# Mutations in a nanobody designed against a gamma-2-syntrophin-like protein

The surface covered by this nanobody (VHH) was a largely helical patch on a gamma-2-syntrophin-like protein from Euteleostomi, bordered by a short piece of loop and strand. Every structure and outcome described here was predicted by computation, and none was measured.

Target sequence: MCSWQGEMLCFTVDFALGFTCFDSKTKNVLWRFKFSQLKGSSDDGKTRVKLLFQNLDTKQIETKELEFQDLTVVLHCIHSFIAAKVASVDPVFIDSQSIARKHTYSH

Starting nanobody: EVQLVESGGGLVQAGGSLRLSCAASGSIFEYNIMGWYRQAPGKQRVVVASILSDGTARYSNSVKGRFTISRDNAKNTVYLQMNSLKPEDTAVYYCWLYNYLDNEYWGQGTQVTVSS

The patch comprised target F35, S36, L38 and K39, together with a stretch from H79 to D95. Residues are numbered sequentially along each chain, without an antibody numbering scheme. All mutations were in the nanobody, and each trial was compared with the parent sequence, meaning the best design up to that point.

## 1. S50T/R58K/L101Q

S50T/R58K/L101Q was predicted to be beneficial and became the parent sequence. The starting nanobody had no reliable binding pose, whereas this variant did. In CDR2, T50 hydrogen-bonded to target D90 and lay against D90, P91 and V92, while K58 rested on V92. In CDR3, Q101 hydrogen-bonded to the backbone of target S36 and L38 and touched S36 and K39. Threonine offers both a hydroxyl and a methyl group to a mixed surface, and glutamine can pair with exposed backbone as a leucine side chain cannot. Their separate contributions were not resolved.

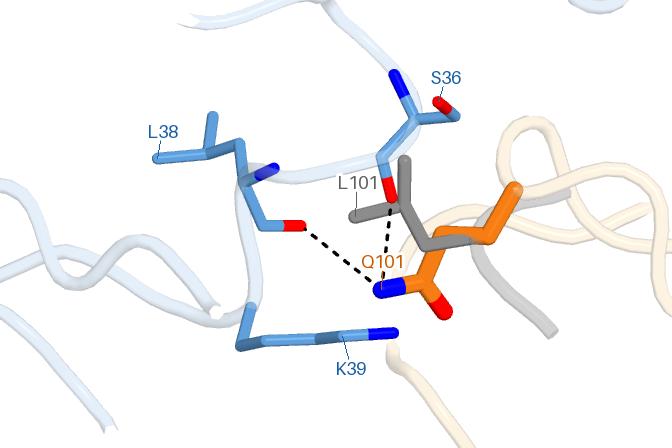
L101Q near target S36, L38 and K39, with the old binder overlaid on the new pose (old side chain gray, new one orange, target residues blue). These views use one predicted model apiece and draw its polar contacts as dashes; only those that persist from model to model count as bonds in the text.

## 2. Y31M/Y100E

Y31M/Y100E was inferior by the score and was discarded. In the parent, Y31 of CDR1 leaned on target I82. Y100 of CDR3 covered target F35 and I82 and hydrogen-bonded to the L38 backbone. The variant could not be placed with confidence. Putting a carboxylate against these nonpolar residues was plausibly costly, although the methionine may also have contributed.

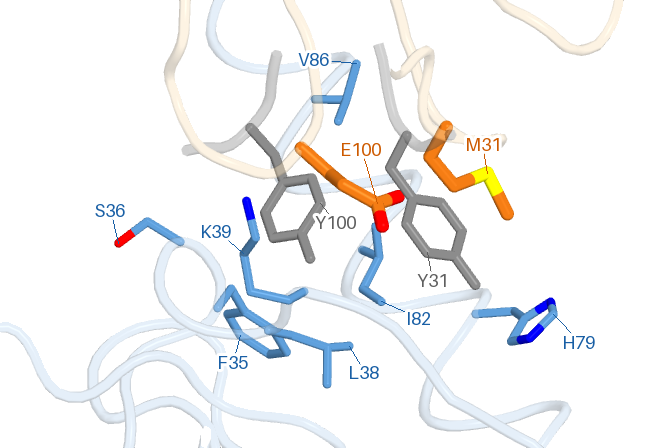
Y100E and Y31M, with target F35, L38, H79 and I82.

## 3. Y59W/Y100V

The Y59W/Y100V variant was predicted to bind worse and had no dependable pose. Y59 in CDR2 had only grazed target V92, so more of the interface was at stake at position 100. Valine is hydrophobic, but it is probably too short to span target F35 and I82 and has no hydroxyl to offer L38. The effect of the tryptophan could not be separated.

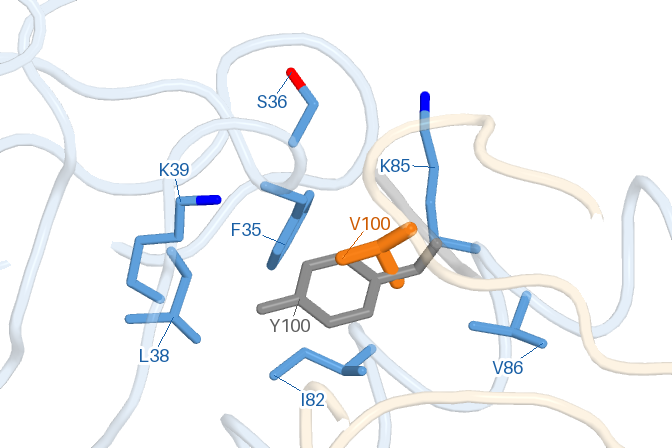
Y100V, with target F35, L38 and I82.

## 4. Y59S

Y59S was predicted to be neutral, and the parent was retained. Serine brushed target V92 as lightly as tyrosine had, suggesting that the ring added little. Elsewhere, a salt bridge between nanobody D102 and target K85 disappeared with no evident net cost.

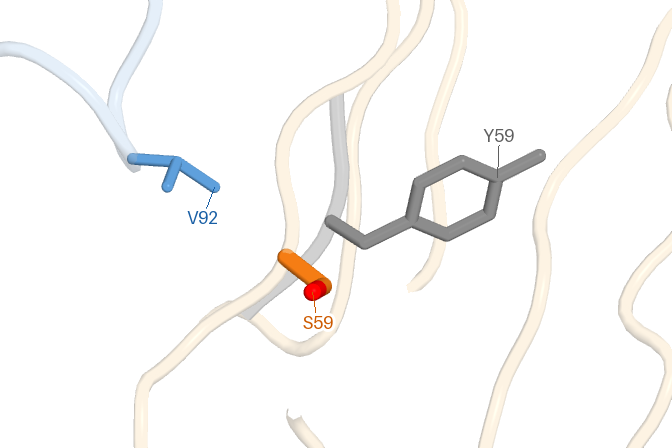
Y59S beside target V92.

## 5. Y31S/L52E/Y100P

Y31S/L52E/Y100P was predicted to be strongly deleterious. No credible pose remained. The mutations removed both tyrosines from target I82 and put a charge at CDR2 position 52, where leucine had lightly touched target V86 and A87. Proline also restricts the backbone and may have reshaped CDR3. Any of these changes could have contributed.

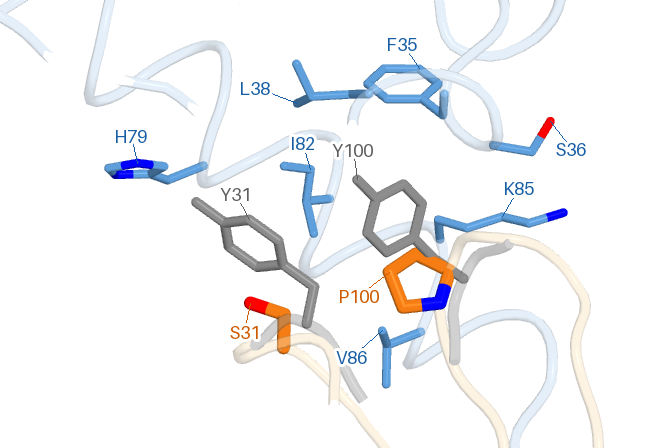
Y100P and Y31S, with target F35, L38, H79 and I82.

## 6. I33F/Y100L

With I33F/Y100L, the design was inferior by the score. I33 of CDR1 had sat against target V86 and D90, and Y100 against F35 and I82, but the variant's placement was uncertain. Both new residues were hydrophobic, so nonpolar character alone appeared insufficient. Phenylalanine may have crowded the helix, while leucine lacked the ring and hydroxyl of tyrosine.

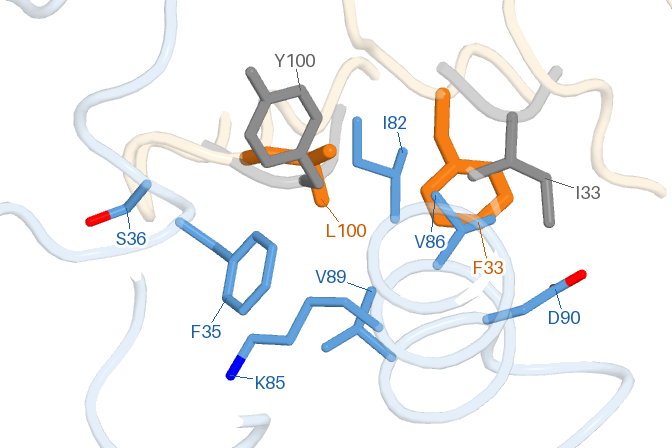
Y100L and I33F, with target F35, I82, V86 and D90.

## 7. T50S/L52T

T50S/L52T was predicted to weaken binding, and the pose was no longer well defined. Serine kept a hydroxyl that could in principle reach target D90, but lacked the methyl group with which T50 could meet P91 and V92. Threonine at 52 offered less nonpolar surface to target V86 and A87. Reduced packing in CDR2 was a reasonable explanation, though neither mutation was isolated.

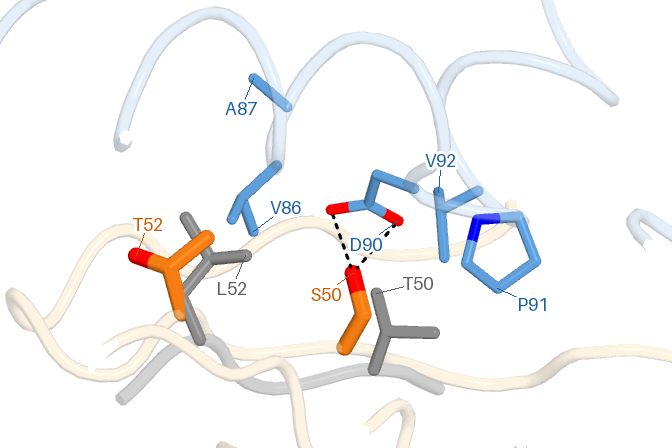
T50S and L52T, with target V86, A87, D90, P91 and V92.

## 8. L52Y

The single mutation L52Y was predicted to be deleterious. Although leucine had made only glancing contact with target V86 and A87, its replacement left no reliable pose. A long, rigid aromatic side chain may have fitted poorly so close to the helix.

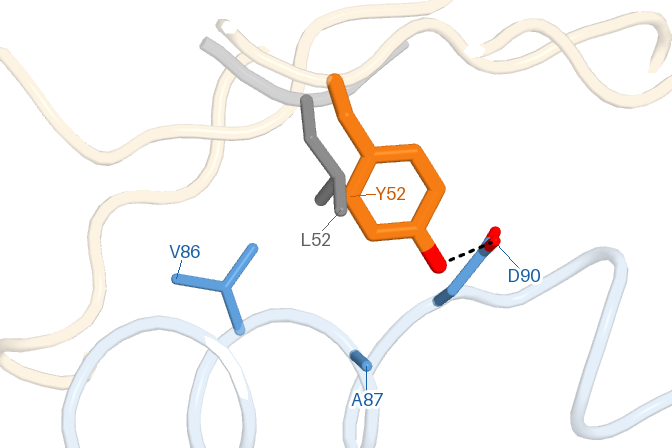
L52Y near target V86, A87 and D90.

## 9. F29V

F29V was predicted to bind far better and was adopted as the parent sequence. In CDR1, F29 had rested on target K39, whereas V29 made no persistent contact with the target. Nearby, nanobody Y31 gained a contact with target A83. Removing the bulky ring may have let CDR1 settle against the helix, although the contact changes alone did not account for so large an effect.

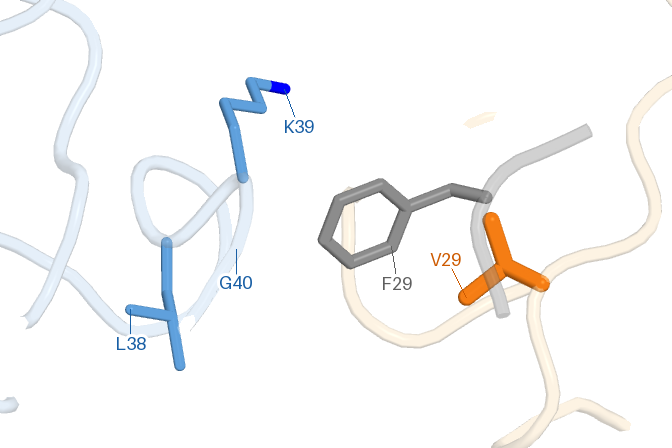
F29V, with target L38, K39 and G40.

## 10. N32W/Y100N/Q101T

N32W/Y100N/Q101T was far inferior by the score, with no trustworthy pose. Y100 and Q101 had both hydrogen-bonded to the target L38 backbone, Y100 also covering F35 and I82, and Q101 touching K39. Their replacements were polar but shorter, and perhaps unable to reach. Tryptophan simultaneously added bulk in CDR1, where N32 had just skimmed target V86.

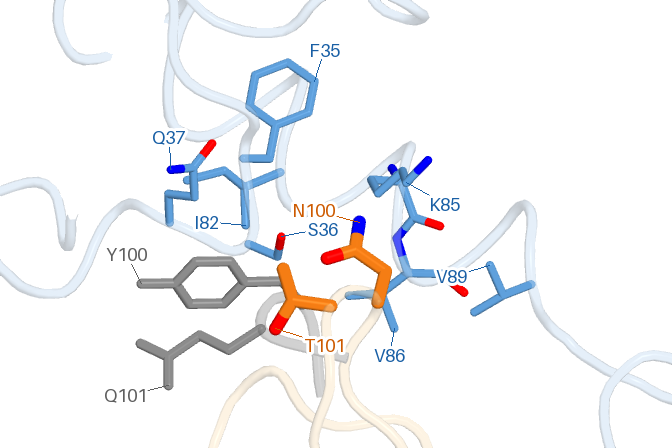
Y100N and Q101T overlaid on the earlier design's pose, with target F35, S36, I82 and V86.

## 11. Y100K

Y100K on its own was predicted to be highly deleterious. The contacts of tyrosine with target F35, I82 and the L38 backbone gave way to an uncertain pose. Lysine is long and can donate hydrogen bonds, but its flexible, charged side chain presumably could not replace a flat ring on this nonpolar patch. This trial isolated the importance of position 100.

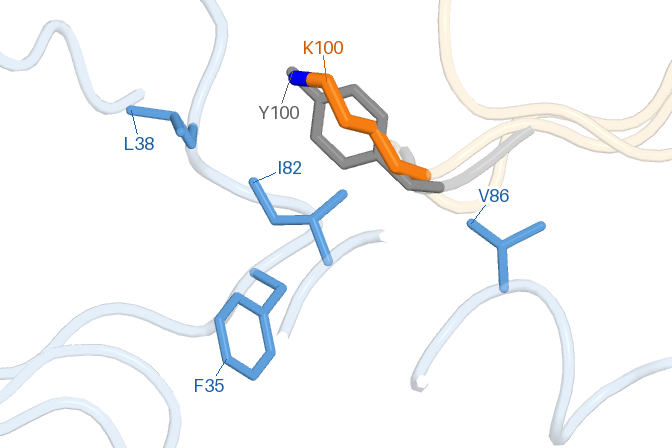
Y100K, with target F35, L38, I82 and V86.

## 12. I33N/Y98E

Predicted binding was far worse with I33N/Y98E, and the nanobody could not be positioned reliably. I33 had lain on target V86 and D90, and Y98 of CDR3 on V89. Both mutations put polar groups against valines, and the glutamate may also have been repelled by target D90. Their individual costs remained unknown.

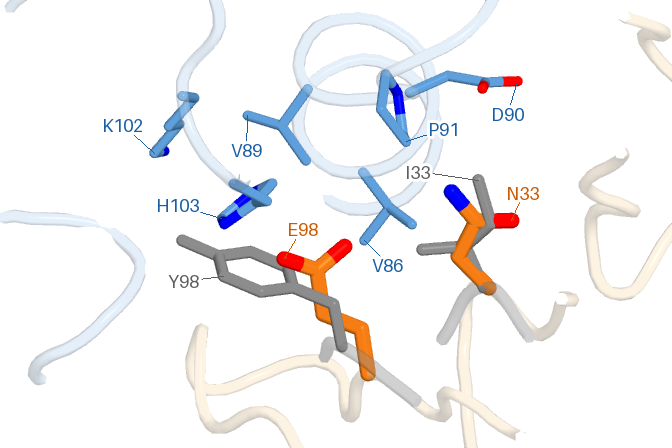
Y98E and I33N overlaid on the earlier design's pose, with target V86, V89, D90 and P91.

## 13. L52W/E104A

L52W/E104A proved far inferior by the score and yielded no convincing pose. In this parent, L52 packed against target V86 and A87, while E104 of CDR3 had no stable target contact. Tryptophan may have been too large, consistent with the result for L52Y, but an indirect effect of losing E104 could not be excluded.

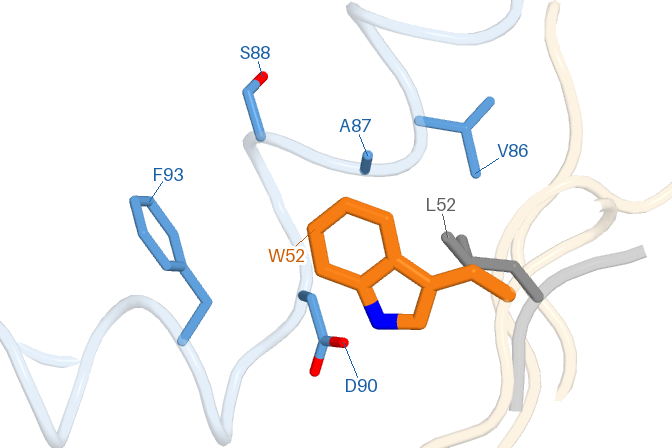
L52W overlaid on the earlier design's pose, with target V86, A87, D90 and F93.

## 14. E104K

E104K was predicted to be strongly deleterious. The pose became unreliable even though E104 had made no lasting contact with the target, so the contacts did not explain the result. Reversing the charge might have disturbed the CDR3 conformation or longer-range electrostatics.

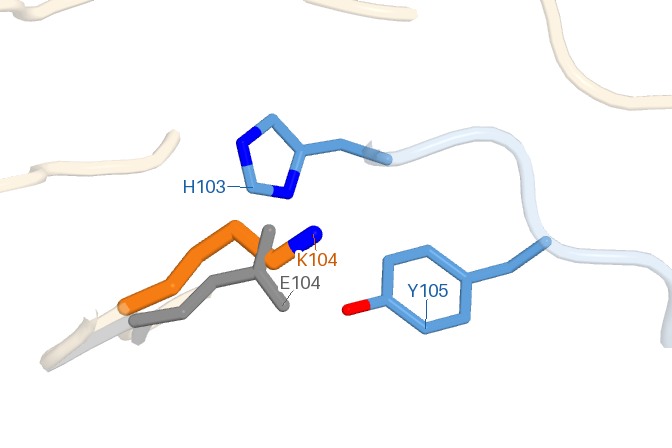
E104K overlaid on the earlier design's pose, with target H103 and Y105.

## 15. Y31F/E104K

The Y31F/E104K variant was predicted to bind far worse than the parent and lacked a well-defined pose. Y31 had covered target H79, I82 and A83, and phenylalanine removed only its hydroxyl. Because E104K alone had already caused a large loss, this trial revealed little about position 31.

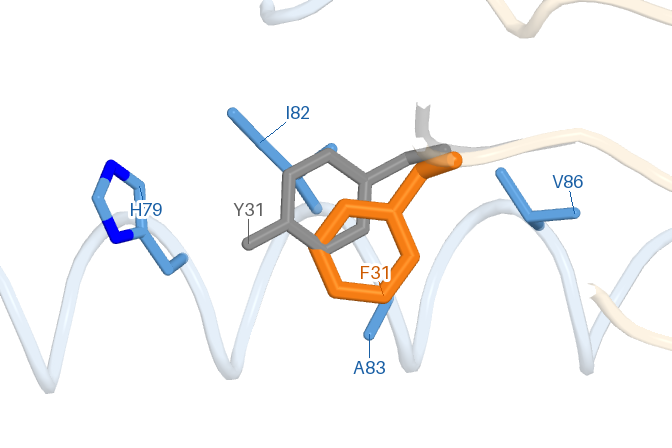
Y31F overlaid on the earlier design's pose, with target H79, I82, A83 and V86.

## 16. Y59K/D102S

Y59K/D102S was inferior by the score, although a pose was retained. K59 grazed target V92 much as tyrosine had. In CDR3, D102 had rested against target S36, which the smaller serine hardly reached. The cost may have come from that looser contact or from the pair's shift toward positive charge.

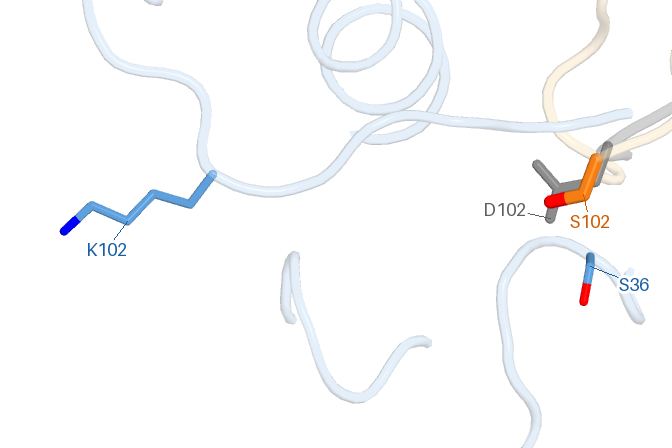
D102S, with target S36 and K102.

## 17. Y31F/Y100V/E104V

Y31F/Y100V/E104V was predicted to be deleterious. The nanobody adopted a different pose, in which F31 left target H79, I82 and A83 for K39 and Q54. V100 met target L56 in place of F35, L38 and I82, and V104 made new contacts with target V86 and V89. Losing the Y100 anchor while adding a hydrophobic residue at 104 may have encouraged this less favorable arrangement.

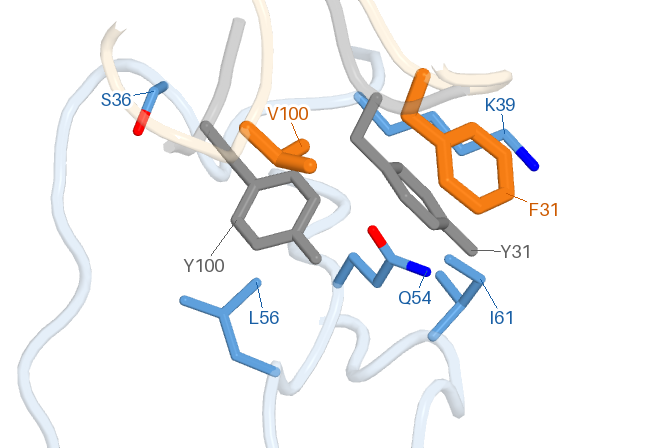
Y100V and Y31F near target K39, Q54 and L56, with the old binder overlaid on the new pose.

## 18. Y59L

Y59L was level with the parent by the score and was not kept. Leucine, like tyrosine and serine before it, made only marginal contact with target V92. Position 59 thus appeared peripheral, gaining nothing from an aliphatic side chain.

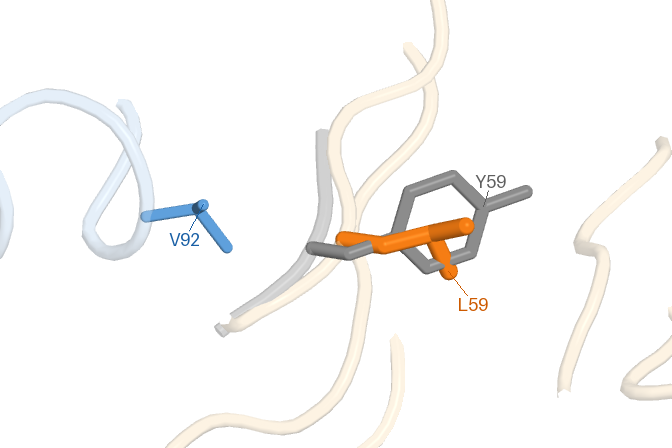
Y59L beside target V92.

## 19. Y31F/D102E

Y31F/D102E was predicted to bind better and replaced the parent sequence. F31 kept the contacts with target H79, I82 and A83, and E102 remained against target S36. Phenylalanine may have suited the mostly nonpolar helix face, while glutamate preserved the negative charge with greater reach. The unchanged contacts did not explain the gain, and neither mutation was tested alone.

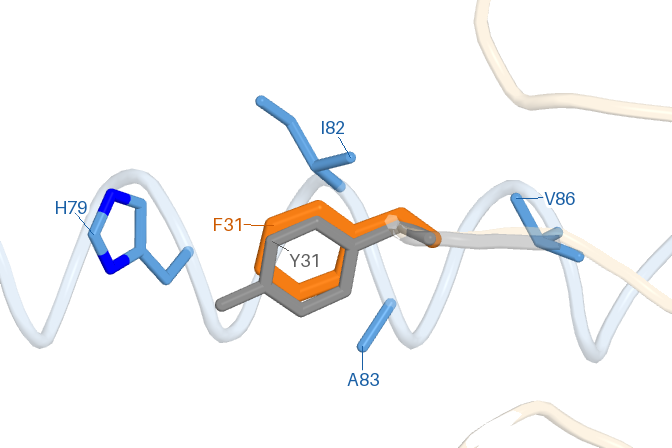
Y31F, with target H79, I82, A83 and V86.

## The resulting design

The best design overall came from trial 19 and carried F29V/Y31F/S50T/R58K/L101Q/D102E. It was far superior to the starting nanobody by the score, and its interface was predicted with confidence.

Final nanobody: EVQLVESGGGLVQAGGSLRLSCAASGSIVEFNIMGWYRQAPGKQRVVVATILSDGTAKYSNSVKGRFTISRDNAKNTVYLQMNSLKPEDTAVYYCWLYNYQENEYWGQGTQVTVSS

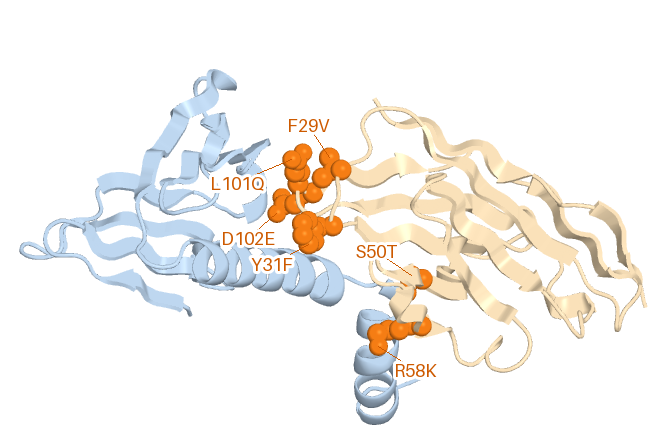
The whole final complex, with the target pale blue, the binder pale orange and side chains that differ from the start shown as orange spheres.

## What the predictions favored for this target

The predictions favored close nonpolar packing along the target's helical face, supported by a few hydrogen bonds. Tyrosine at nanobody position 100 served both purposes, covering target F35, L38 and I82 and bonding to the L38 backbone. Every variant that replaced it fared worse. Beside it, glutamine at 101 reached the same backbone, and an acidic residue at 102 lay against target S36.

Further along the interface, the favored design had an aromatic ring at 31 on target H79, I82 and A83, isoleucine at 33 on V86 and D90, leucine at 52 on A87 and tyrosine at 98 on V89. Threonine at 50 hydrogen-bonded to target D90 and packed against P91 and V92. Nanobody K58, W96 and framework residues Y37 and V47 completed the cover of those two residues, though the last three were never varied.

Valine was strongly preferred to phenylalanine at 29, while 59 tolerated serine or leucine. The predictions argued against large aromatics at 52, charged or polar replacements on the nonpolar contacts, and lysine in place of E104, which mattered despite having no steady contact with the target.